Side-chain preferences of a nanobody directed at a bacterial DUF960 protein

The surface covered by the nanobody on its target, a bacterial DUF960 domain-containing protein, consisted of largely hydrophobic strands bordered by loops carrying acidic residues and tyrosines. All structures and outcomes described here were computed by a structure prediction model, and none was tested experimentally.

Target sequence: MFDKSNRYMTKGIQQEIPLELQLFMWNCIDKLKEQENKVDYLQVFEITEHRADDIFYQIIEHSQEVPEYNKTYKVCSKKVVNAKVFVIDDETHSTMLLAQEY

Starting nanobody sequence: QVQLQESGGGLVQAGGSLRLSCAASGSVSSLKSMGWYRQAPGKEREFVAAIIGDRVLHYRDSVKGRFTISRDNAKNTVYLQMNSLKPEDTAVYYCAASFRLLLEINPYWGQGTQVTVSS

Predicted structure:
Amino acid sequence: MFDKSNRYMTKGIQQEIPLELQLFMWNCIDKLKEQENKVDYLQVFEITEHRADDIFYQIIEHSQEVPEYNKTYKVCSKKVVNAKVFVIDDETHSTMLLAQEY
Amino acid sequence: QVQLQESGGGLVQAGGSLRLSCAASGSVSSLKSMGWYRQAPGKEREFVAAIIGDRVLHYRDSVKGRFTISRDNAKNTVYLQMNSLKPEDTAVYYCAASFRLLLEINPYWGQGTQVTVSS
Repeated sequence: MFDKSNRYMTKGIQQEIPLELQLFMWNCIDKLKEQENKVDYLQVFEITEHRADDIFYQIIEHSQEVPEYNKTYKVCSKKVVNAKVFVIDDETHSTMLLAQEY
Repeated sequence: QVQLQESGGGLVQAGGSLRLSCAASGSVSSLKSMGWYRQAPGKEREFVAAIIGDRVLHYRDSVKGRFTISRDNAKNTVYLQMNSLKPEDTAVYYCAASFRLLLEINPYWGQGTQVTVSS
């Protein structure tokens, strides 16, 4: 599941999500694959901007339903965004898309 | 092949409710995703809701909290319960199904059922 040779993204991801965050989300999936015997075909990322004092940063919540997994990351980014992202493995290829693009 | 038949459309006053049904027949045992799209006159068809197996995947923001997608596994039927209907919900509603997890990939379409919400 989520083979590196068969990873795709939609136009919405290309336009709205900075490349560094795209790569980070793929790396989150790669890390989960190394830790778990089973990975869900649906990976969910909630990306929210946050402000503390005079610093903007990105909160990224990575989750899957079966088996249940949830991990929250705090990353510094030049450009912060708000988005809900799905990564879906369809046996032949994996696609990263905005939830609103489904 | 897969055939989809919608039912339950009609005319309803704003604030009212309708329940749409979509019965799937044919080679249905391998269907992975089902859902609903809608198209108002002069507009592009838009996503409404999707279900994968027994897992509700996503709702369009404008219908979230008002519409509920569900499935009867025994009957290969998906439902859309539409509550608190608004005039902007007026459209032809299409059932869609796919052998792929991404519903937009090679979907089968129903004929559509008209929903008209009067003010």

Residues were numbered sequentially along each chain, without an antibody numbering scheme. In the starting design, the binder's second complementarity-determining region (CDR2) reached from target Asp40 and Glu65 across Leu42 and Phe86 to Ala99. CDR3 lay against target Ile88, Leu97 and the Asp90 loop, and both CDRs met the target's C-terminal Tyr102. Each variant was made by mutating the best design so far and was ranked against it.

(1) Lys32Asn/Arg55Asn/Arg100Lys altered three basic residues. Lys32 had formed a salt bridge with target Glu91, Arg55 with target Asp40 and Glu65, and Arg100 with target Asp90. In this binder, the combination was predicted to reduce binding. The variant could not be placed reliably, perhaps because two positive charges facing acidic loops had been removed, although no mutation could be singled out.

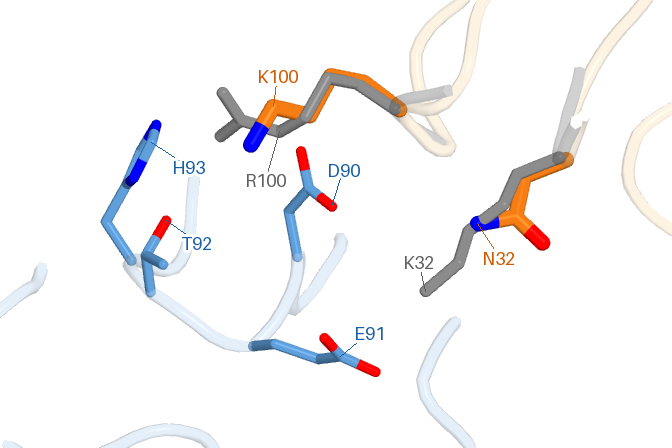
Arg100Lys and Lys32Asn are overlaid on the earlier pose, with old side chains in gray, new ones in orange, and target Asp90, Glu91, Thr92 and His93 in blue. Throughout, dashed lines are the polar contacts of just the one model drawn; a bond that most other predictions lack is treated as absent in the text.

(2) Arg55His/His58Met/Ile105His replaced the salt-bridging Arg55 together with His58, which packed against target Phe86 and Ala99 and hydrogen-bonded to the Ala99 backbone. Ile105 had no stable partner. These mutations were expected to weaken the complex with the target. No dependable pose emerged, possibly because two polar attachments of CDR2 were disturbed at once.

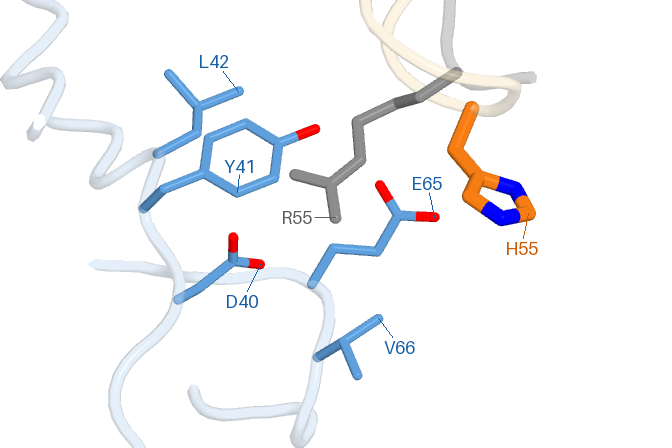
Arg55His is overlaid on the earlier pose beside target Asp40, Tyr41 and Glu65.

(3) Val56Thr exchanged a methyl group for a hydroxyl at a CDR2 position that made no consistent contact with the target. With threonine in place, the binder plausibly bound worse, according to the prediction. Its position on the target was uncertain, and the starting contacts did not explain the loss.

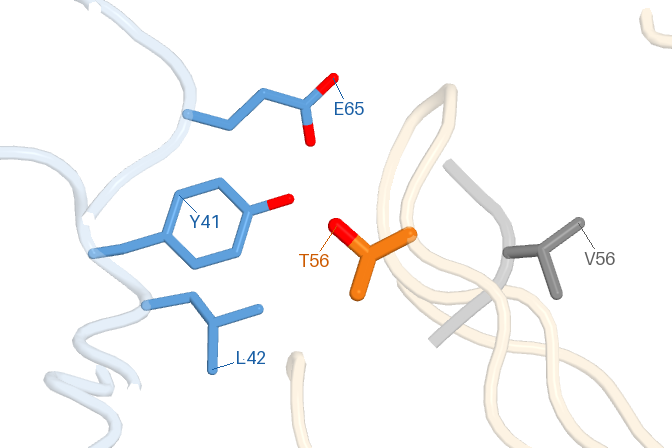
Val56Thr is overlaid on the earlier pose near target Tyr41, Leu42 and Glu65.

(4) Arg100Thr removed the CDR3 arginine that paired with target Asp90 and hydrogen-bonded to target Thr92 and His93. The predicted effect on binding, judged against the best design so far, was a reduction, and the starting design was retained. The complex was poorly defined. A short, neutral threonine presumably lacked both the reach and the charge to engage this loop.

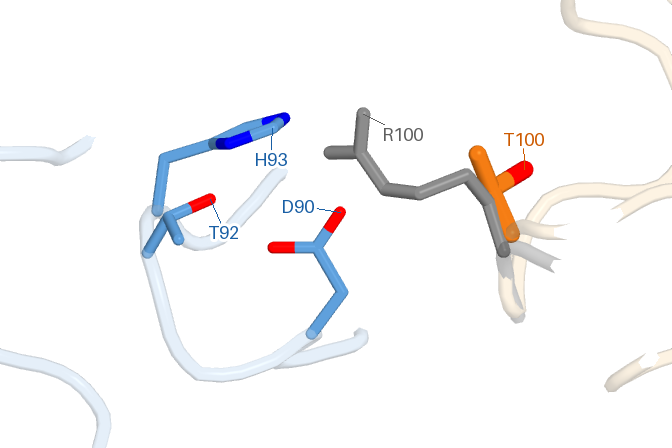
Arg100Thr is shown with target Asp90, Thr92 and His93.

(5) Asp54Arg reversed the charge of a CDR2 residue that had no persistent target contact. Given this mutation, the model expected greatly improved binding, and the variant became the best design so far. Arg54 made a backbone hydrogen bond to target Glu65 and rested against target Val66. The pose shifted, moving binder Ile52 from target Tyr41 onto Leu42, Phe86 and Tyr102, while binder Lys32 lost its salt bridge and binder Ala50 left target Tyr102. The likely benefit was the replacement of a negative charge by a positive one beside an acidic patch.

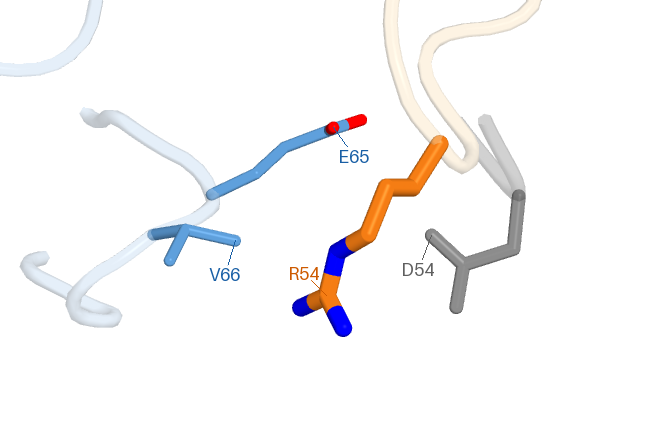
Asp54Arg is shown with target Glu65 and Val66, with the old binder overlaid on the new pose.

(6) Gly53Arg/Arg55Lys/Arg100Gly was made with Arg54 carried forward. Gly53 had only grazed target Glu65, Arg55 had contacted target Glu65 and formed a salt bridge with Glu68, and Arg100 had paired with target Asp90. In this binder, the mutations were predicted to reduce binding sharply. Arg53 gained a salt bridge to target Asp40, but Lys55 kept only its packing against Glu65, Gly100 made no lasting contact, and binder Arg54 and Val56 each lost some packing. These losses apparently outweighed the new ion pair.

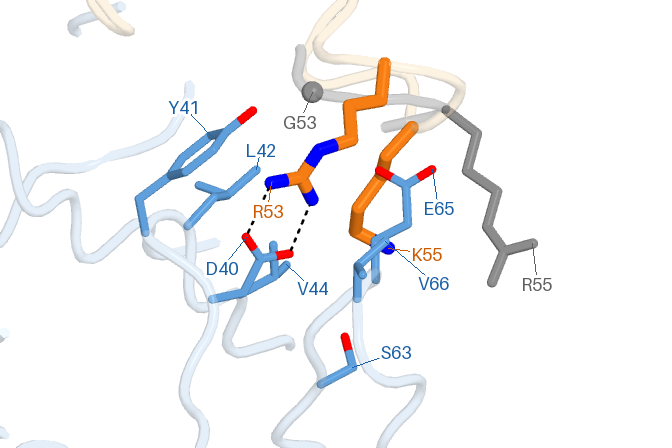
Arg55Lys and Gly53Arg are shown with target Asp40, Tyr41, Glu65 and Val66.

(7) His58Asn replaced a ring that lay against target Phe86, Ala99 and Tyr102 and hydrogen-bonded to the Ala99 backbone. The mutation was expected to weaken the complex considerably. No reliable binding arrangement was found. Asparagine can mimic some hydrogen bonds of histidine, so the result suggested that the ring's packing or reach also mattered.

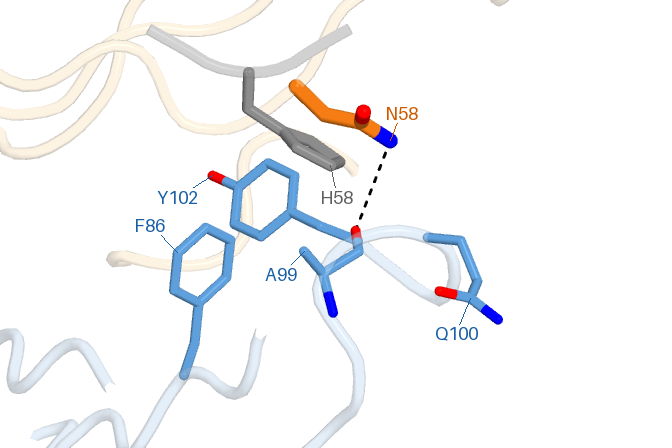
His58Asn is shown with target Phe86, Ala99 and Tyr102.

(8) Leu103Trp enlarged a CDR3 residue that held target Tyr102 through packing and a backbone hydrogen bond. With tryptophan in place, the modelled binder plausibly bound far worse. Its pose was unresolved, but the bulky indole may have been too large to fit beside the tyrosine while preserving the backbone bond.

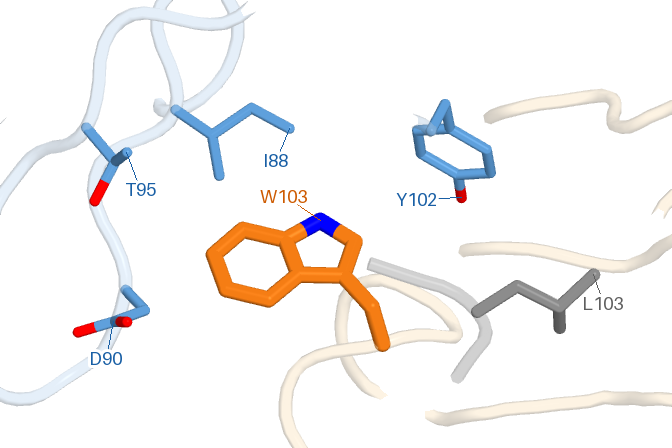
Leu103Trp is overlaid on the earlier pose near target Ile88, Asp90 and Tyr102.

(9) Ser33Val/Ile52Phe/Leu101Phe added bulk around target Tyr102, which Ser33 touched only lightly. Ile52 had packed against target Leu42, Phe86 and Tyr102, and Leu101 against target Tyr41, Leu42 and Ile88. The computed effect on binding, relative to the best design so far, was a large reduction. In a shifted pose, Phe52 retained only Leu42, while Phe101 lay against Ile88 and Tyr102. Binder Arg55 gained contacts with target Val44 and Ser63 but lost its salt bridge. The rigid rings probably fitted this surface less well than the branched aliphatic chains.

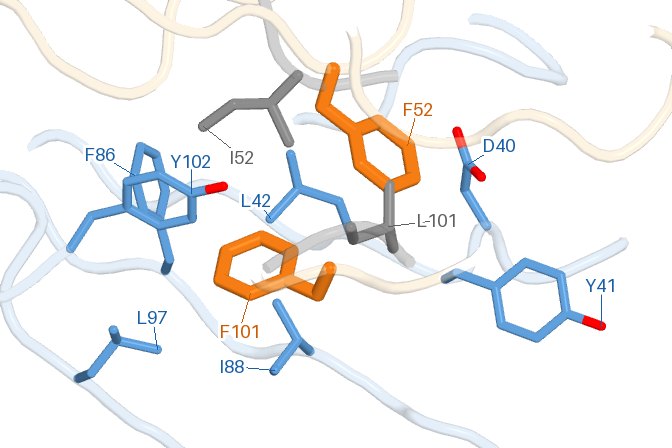
Leu101Phe and Ile52Phe are shown with target Tyr41, Leu42, Phe86, Ile88 and Tyr102.

(10) Ser33Asp introduced a negative charge at the CDR1 position that brushed target Tyr102. Given this mutation, the model expected greatly diminished binding. It produced no trustworthy pose, and so faint a contact hardly accounted for the loss. Repulsion from the acidic surface, perhaps including the target's terminal carboxylate, was one possible cause.

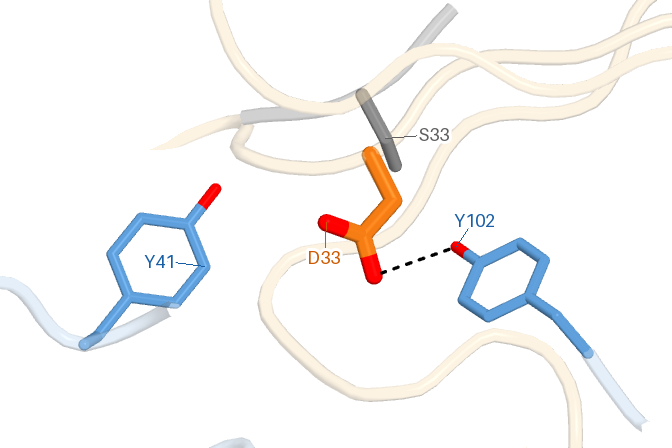
Ser33Asp is shown with target Tyr41 and Tyr102.

(11) Lys32Arg/Arg54Thr/Val56Tyr changed CDR1 and CDR2 together. Lys32 had scarcely reached target Tyr41, and Arg54 had contacted target Glu65 and Val66. Val56 by now lay against target Leu42, Val44, Glu65 and Phe86, with a backbone hydrogen bond to Glu65. In this binder, the combination was predicted to boost binding, and all three mutations were carried forward. Tyr56 kept those packing partners and hydrogen-bonded to target Lys84, Thr54 made a backbone hydrogen bond to target Tyr41, and Arg32 remained peripheral. Binder Arg55 lost its polar contacts, and binder Lys64 approached the like-charged target Lys84. Tyrosine's pairing of a broad ring with a polar tip offered a reasonable explanation for the gain, though no variant isolated it.

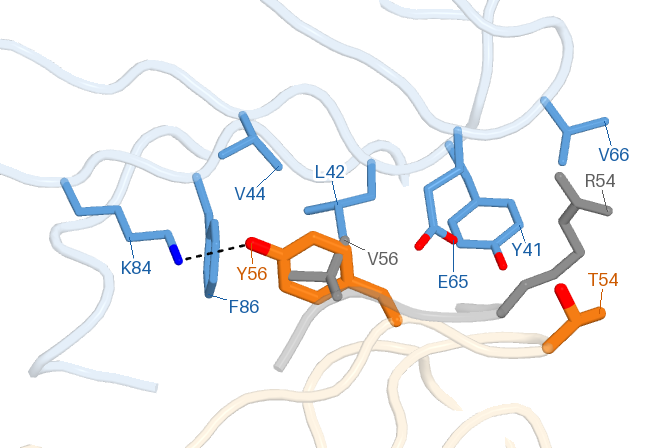
Val56Tyr and Arg54Thr are shown with target Tyr41, Leu42, Val44, Glu65, Lys84 and Phe86.

(12) Met34Thr/Tyr56Thr/His58Asn removed two CDR2 rings that both contacted target Phe86, along with a methionine that had no regular target contact. The mutations were expected to weaken the complex substantially. The variant had no well-defined pose. His58Asn had been damaging alone and might have sufficed, while Thr56 would probably have covered less of the hydrophobic strands than tyrosine.

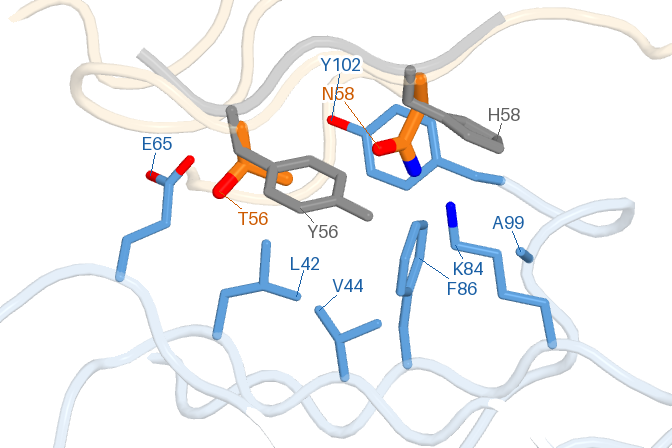
Tyr56Thr and His58Asn are overlaid on the earlier pose near target Leu42, Lys84, Phe86 and Ala99.

(13) Arg100Lys/Leu101Ser/Leu102Ile altered three consecutive CDR3 residues. Arg100 had paired with target Asp90, Leu101 had covered target Tyr41 and Ile88, and Leu102 had contacted target Ile88 and Tyr102. With these mutations in place, the binder was predicted to bind much worse. Lys100 hydrogen-bonded to the Asp90 backbone but formed no salt bridge. Ser101 made backbone hydrogen bonds to target Asp90 and Tyr102 without the leucine's packing, and Ile102 retained only Ile88. The added hydrogen bonds seemed a poor exchange for an ion pair and buried hydrophobic surface.

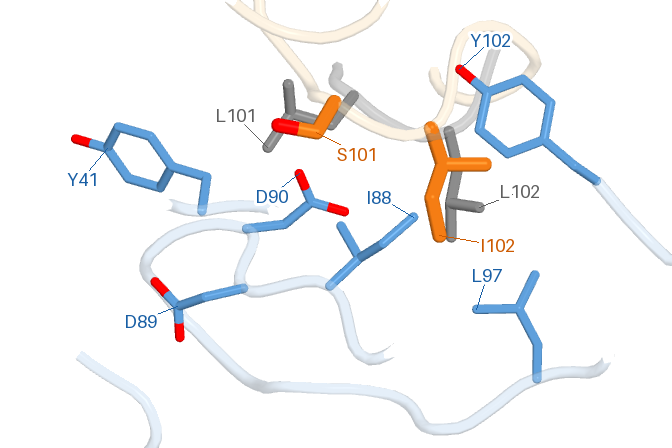
Leu101Ser and Leu102Ile are shown with target Tyr41, Ile88, Asp90 and Tyr102.

(14) Tyr56Glu/Leu101Arg/Glu104His placed charges at two packing positions and replaced Glu104, which had no stable target partner. Tyr56 had covered the patch around target Leu42 and Phe86, and Leu101 had lain on target Tyr41 and Ile88. The predicted effect on binding, judged against the best design so far, was a marked reduction. The binder could not be positioned with confidence, which was consistent with the cost of burying charged groups against nonpolar side chains.

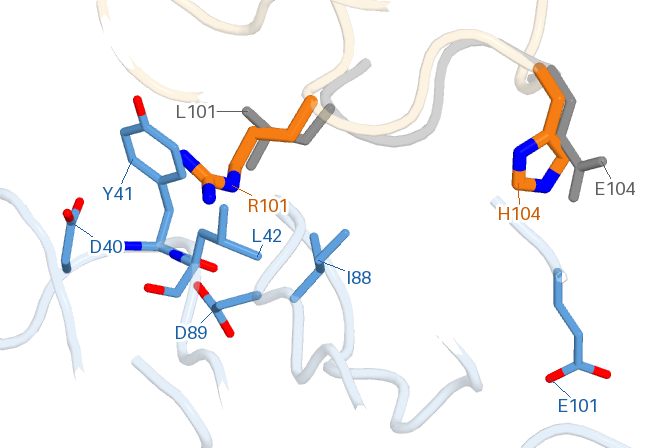
Leu101Arg and Glu104His are overlaid on the earlier pose near target Tyr41, Ile88 and Glu101.

(15) Arg55Thr replaced an arginine that now made only glancing contact with target Glu65 and Val66. Given this mutation, the model expected severely diminished binding. No convincing pose was obtained, and the sparse contacts did not explain the size of the effect. Arg55 may have contributed longer-range attraction to the acidic loops or supported the shape of CDR2.

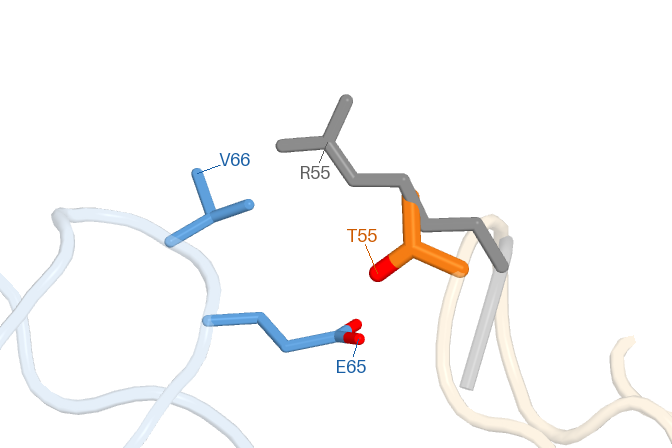
Arg55Thr is overlaid on the earlier pose beside target Glu65 and Val66.

(16) Arg32Trp/Ile52Leu/Tyr56Arg changed a residue at the fringe of target Tyr41, the isoleucine against target Phe86 and Tyr102, and the tyrosine spanning the strands to target Lys84. In this binder, the mutations were predicted to reduce binding greatly, so the design from variant 11 remained the best so far. The binding geometry was uncertain. Arg56 would have brought a positive charge onto a hydrophobic patch next to a lysine, a plausible penalty that could not be separated from the other two changes.

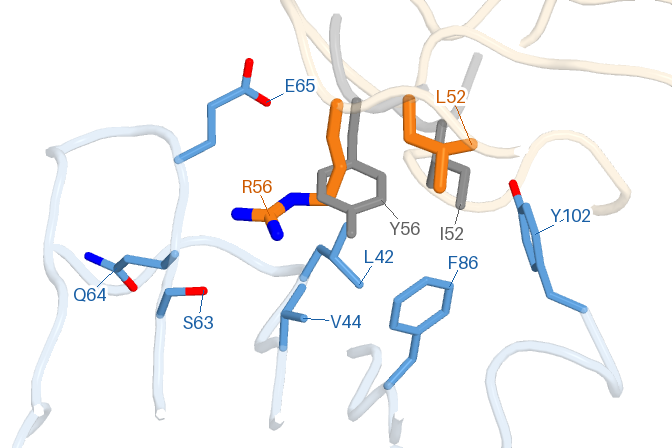
Tyr56Arg and Ile52Leu are shown with target Leu42, Val44, Glu65, Phe86 and Tyr102.

(17) Thr54Arg returned arginine to a position where threonine made a backbone hydrogen bond to target Tyr41. The mutation was expected to strengthen the complex greatly and was kept. Arg54 preserved that bond, formed salt bridges with target Asp40 and Glu65, added a further hydrogen bond to Tyr41, and packed against target Tyr41 and Val66. Its long, cationic side chain appeared well suited to bridging the two acidic loops, which suggested that variant 11 had improved despite losing it.

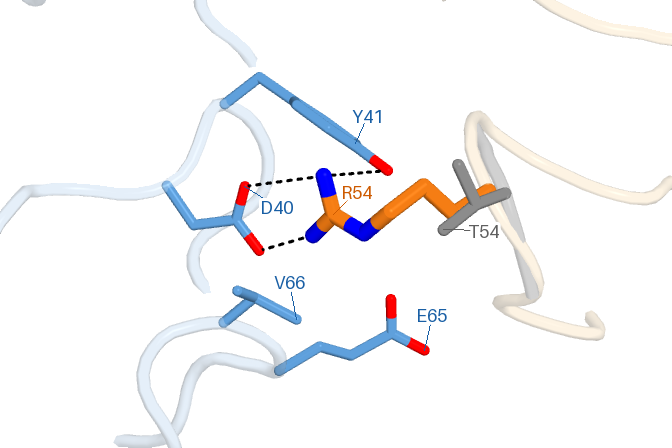
Thr54Arg is shown with target Asp40, Tyr41, Glu65 and Val66.

Variant 17 was the best design overall. It differed from the start by Lys32Arg/Asp54Arg/Val56Tyr, ranked far above it, and had a confidently predicted interface.

Final nanobody sequence: QVQLQESGGGLVQAGGSLRLSCAASGSVSSLRSMGWYRQAPGKEREFVAAIIGRRYLHYRDSVKGRFTISRDNAKNTVYLQMNSLKPEDTAVYYCAASFRLLLEINPYWGQGTQVTVSS

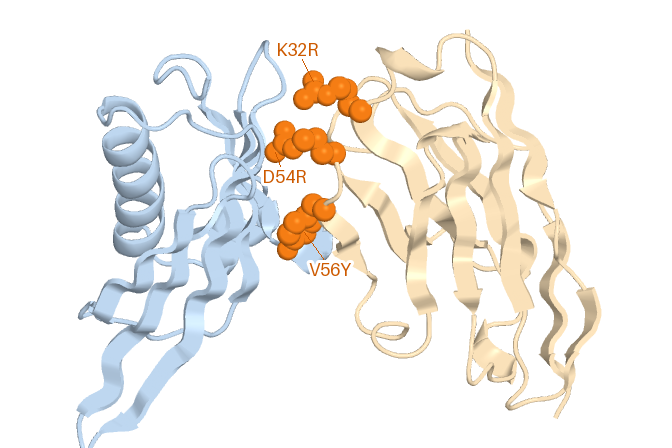
The whole final complex is shown with the target in pale blue, the binder in pale orange, and the side chains that differ from the start as orange spheres.

Taken together, the predictions favored a closely fitted hydrophobic centre flanked by positive charge. Arginine at binder position 54, facing target Asp40 and Glu65, had the clearest support, since it was strongly preferred as a single mutation in two backgrounds. Arginine was also preferred to threonine at position 55 and at position 100, opposite target Asp90. Binder Arg32 paired with target Glu91 in the final model, although its own contribution was not isolated.

Over the strands, the predictions favored histidine at binder position 58 and, on evidence from combined mutations, tyrosine at 56. Aliphatic residues at binder positions 52 and 101 to 103 carried the contacts around target Ile88 and Tyr102, supported by binder Phe47 and two backbone hydrogen bonds from CDR3. The predictions disfavored acidic residues at positions 33 and 54, threonine at 56, and tryptophan at 103. Less directly, they also argued against phenylalanine at 52 and 101, serine at 101, and charged side chains at the packing positions 56 and 101.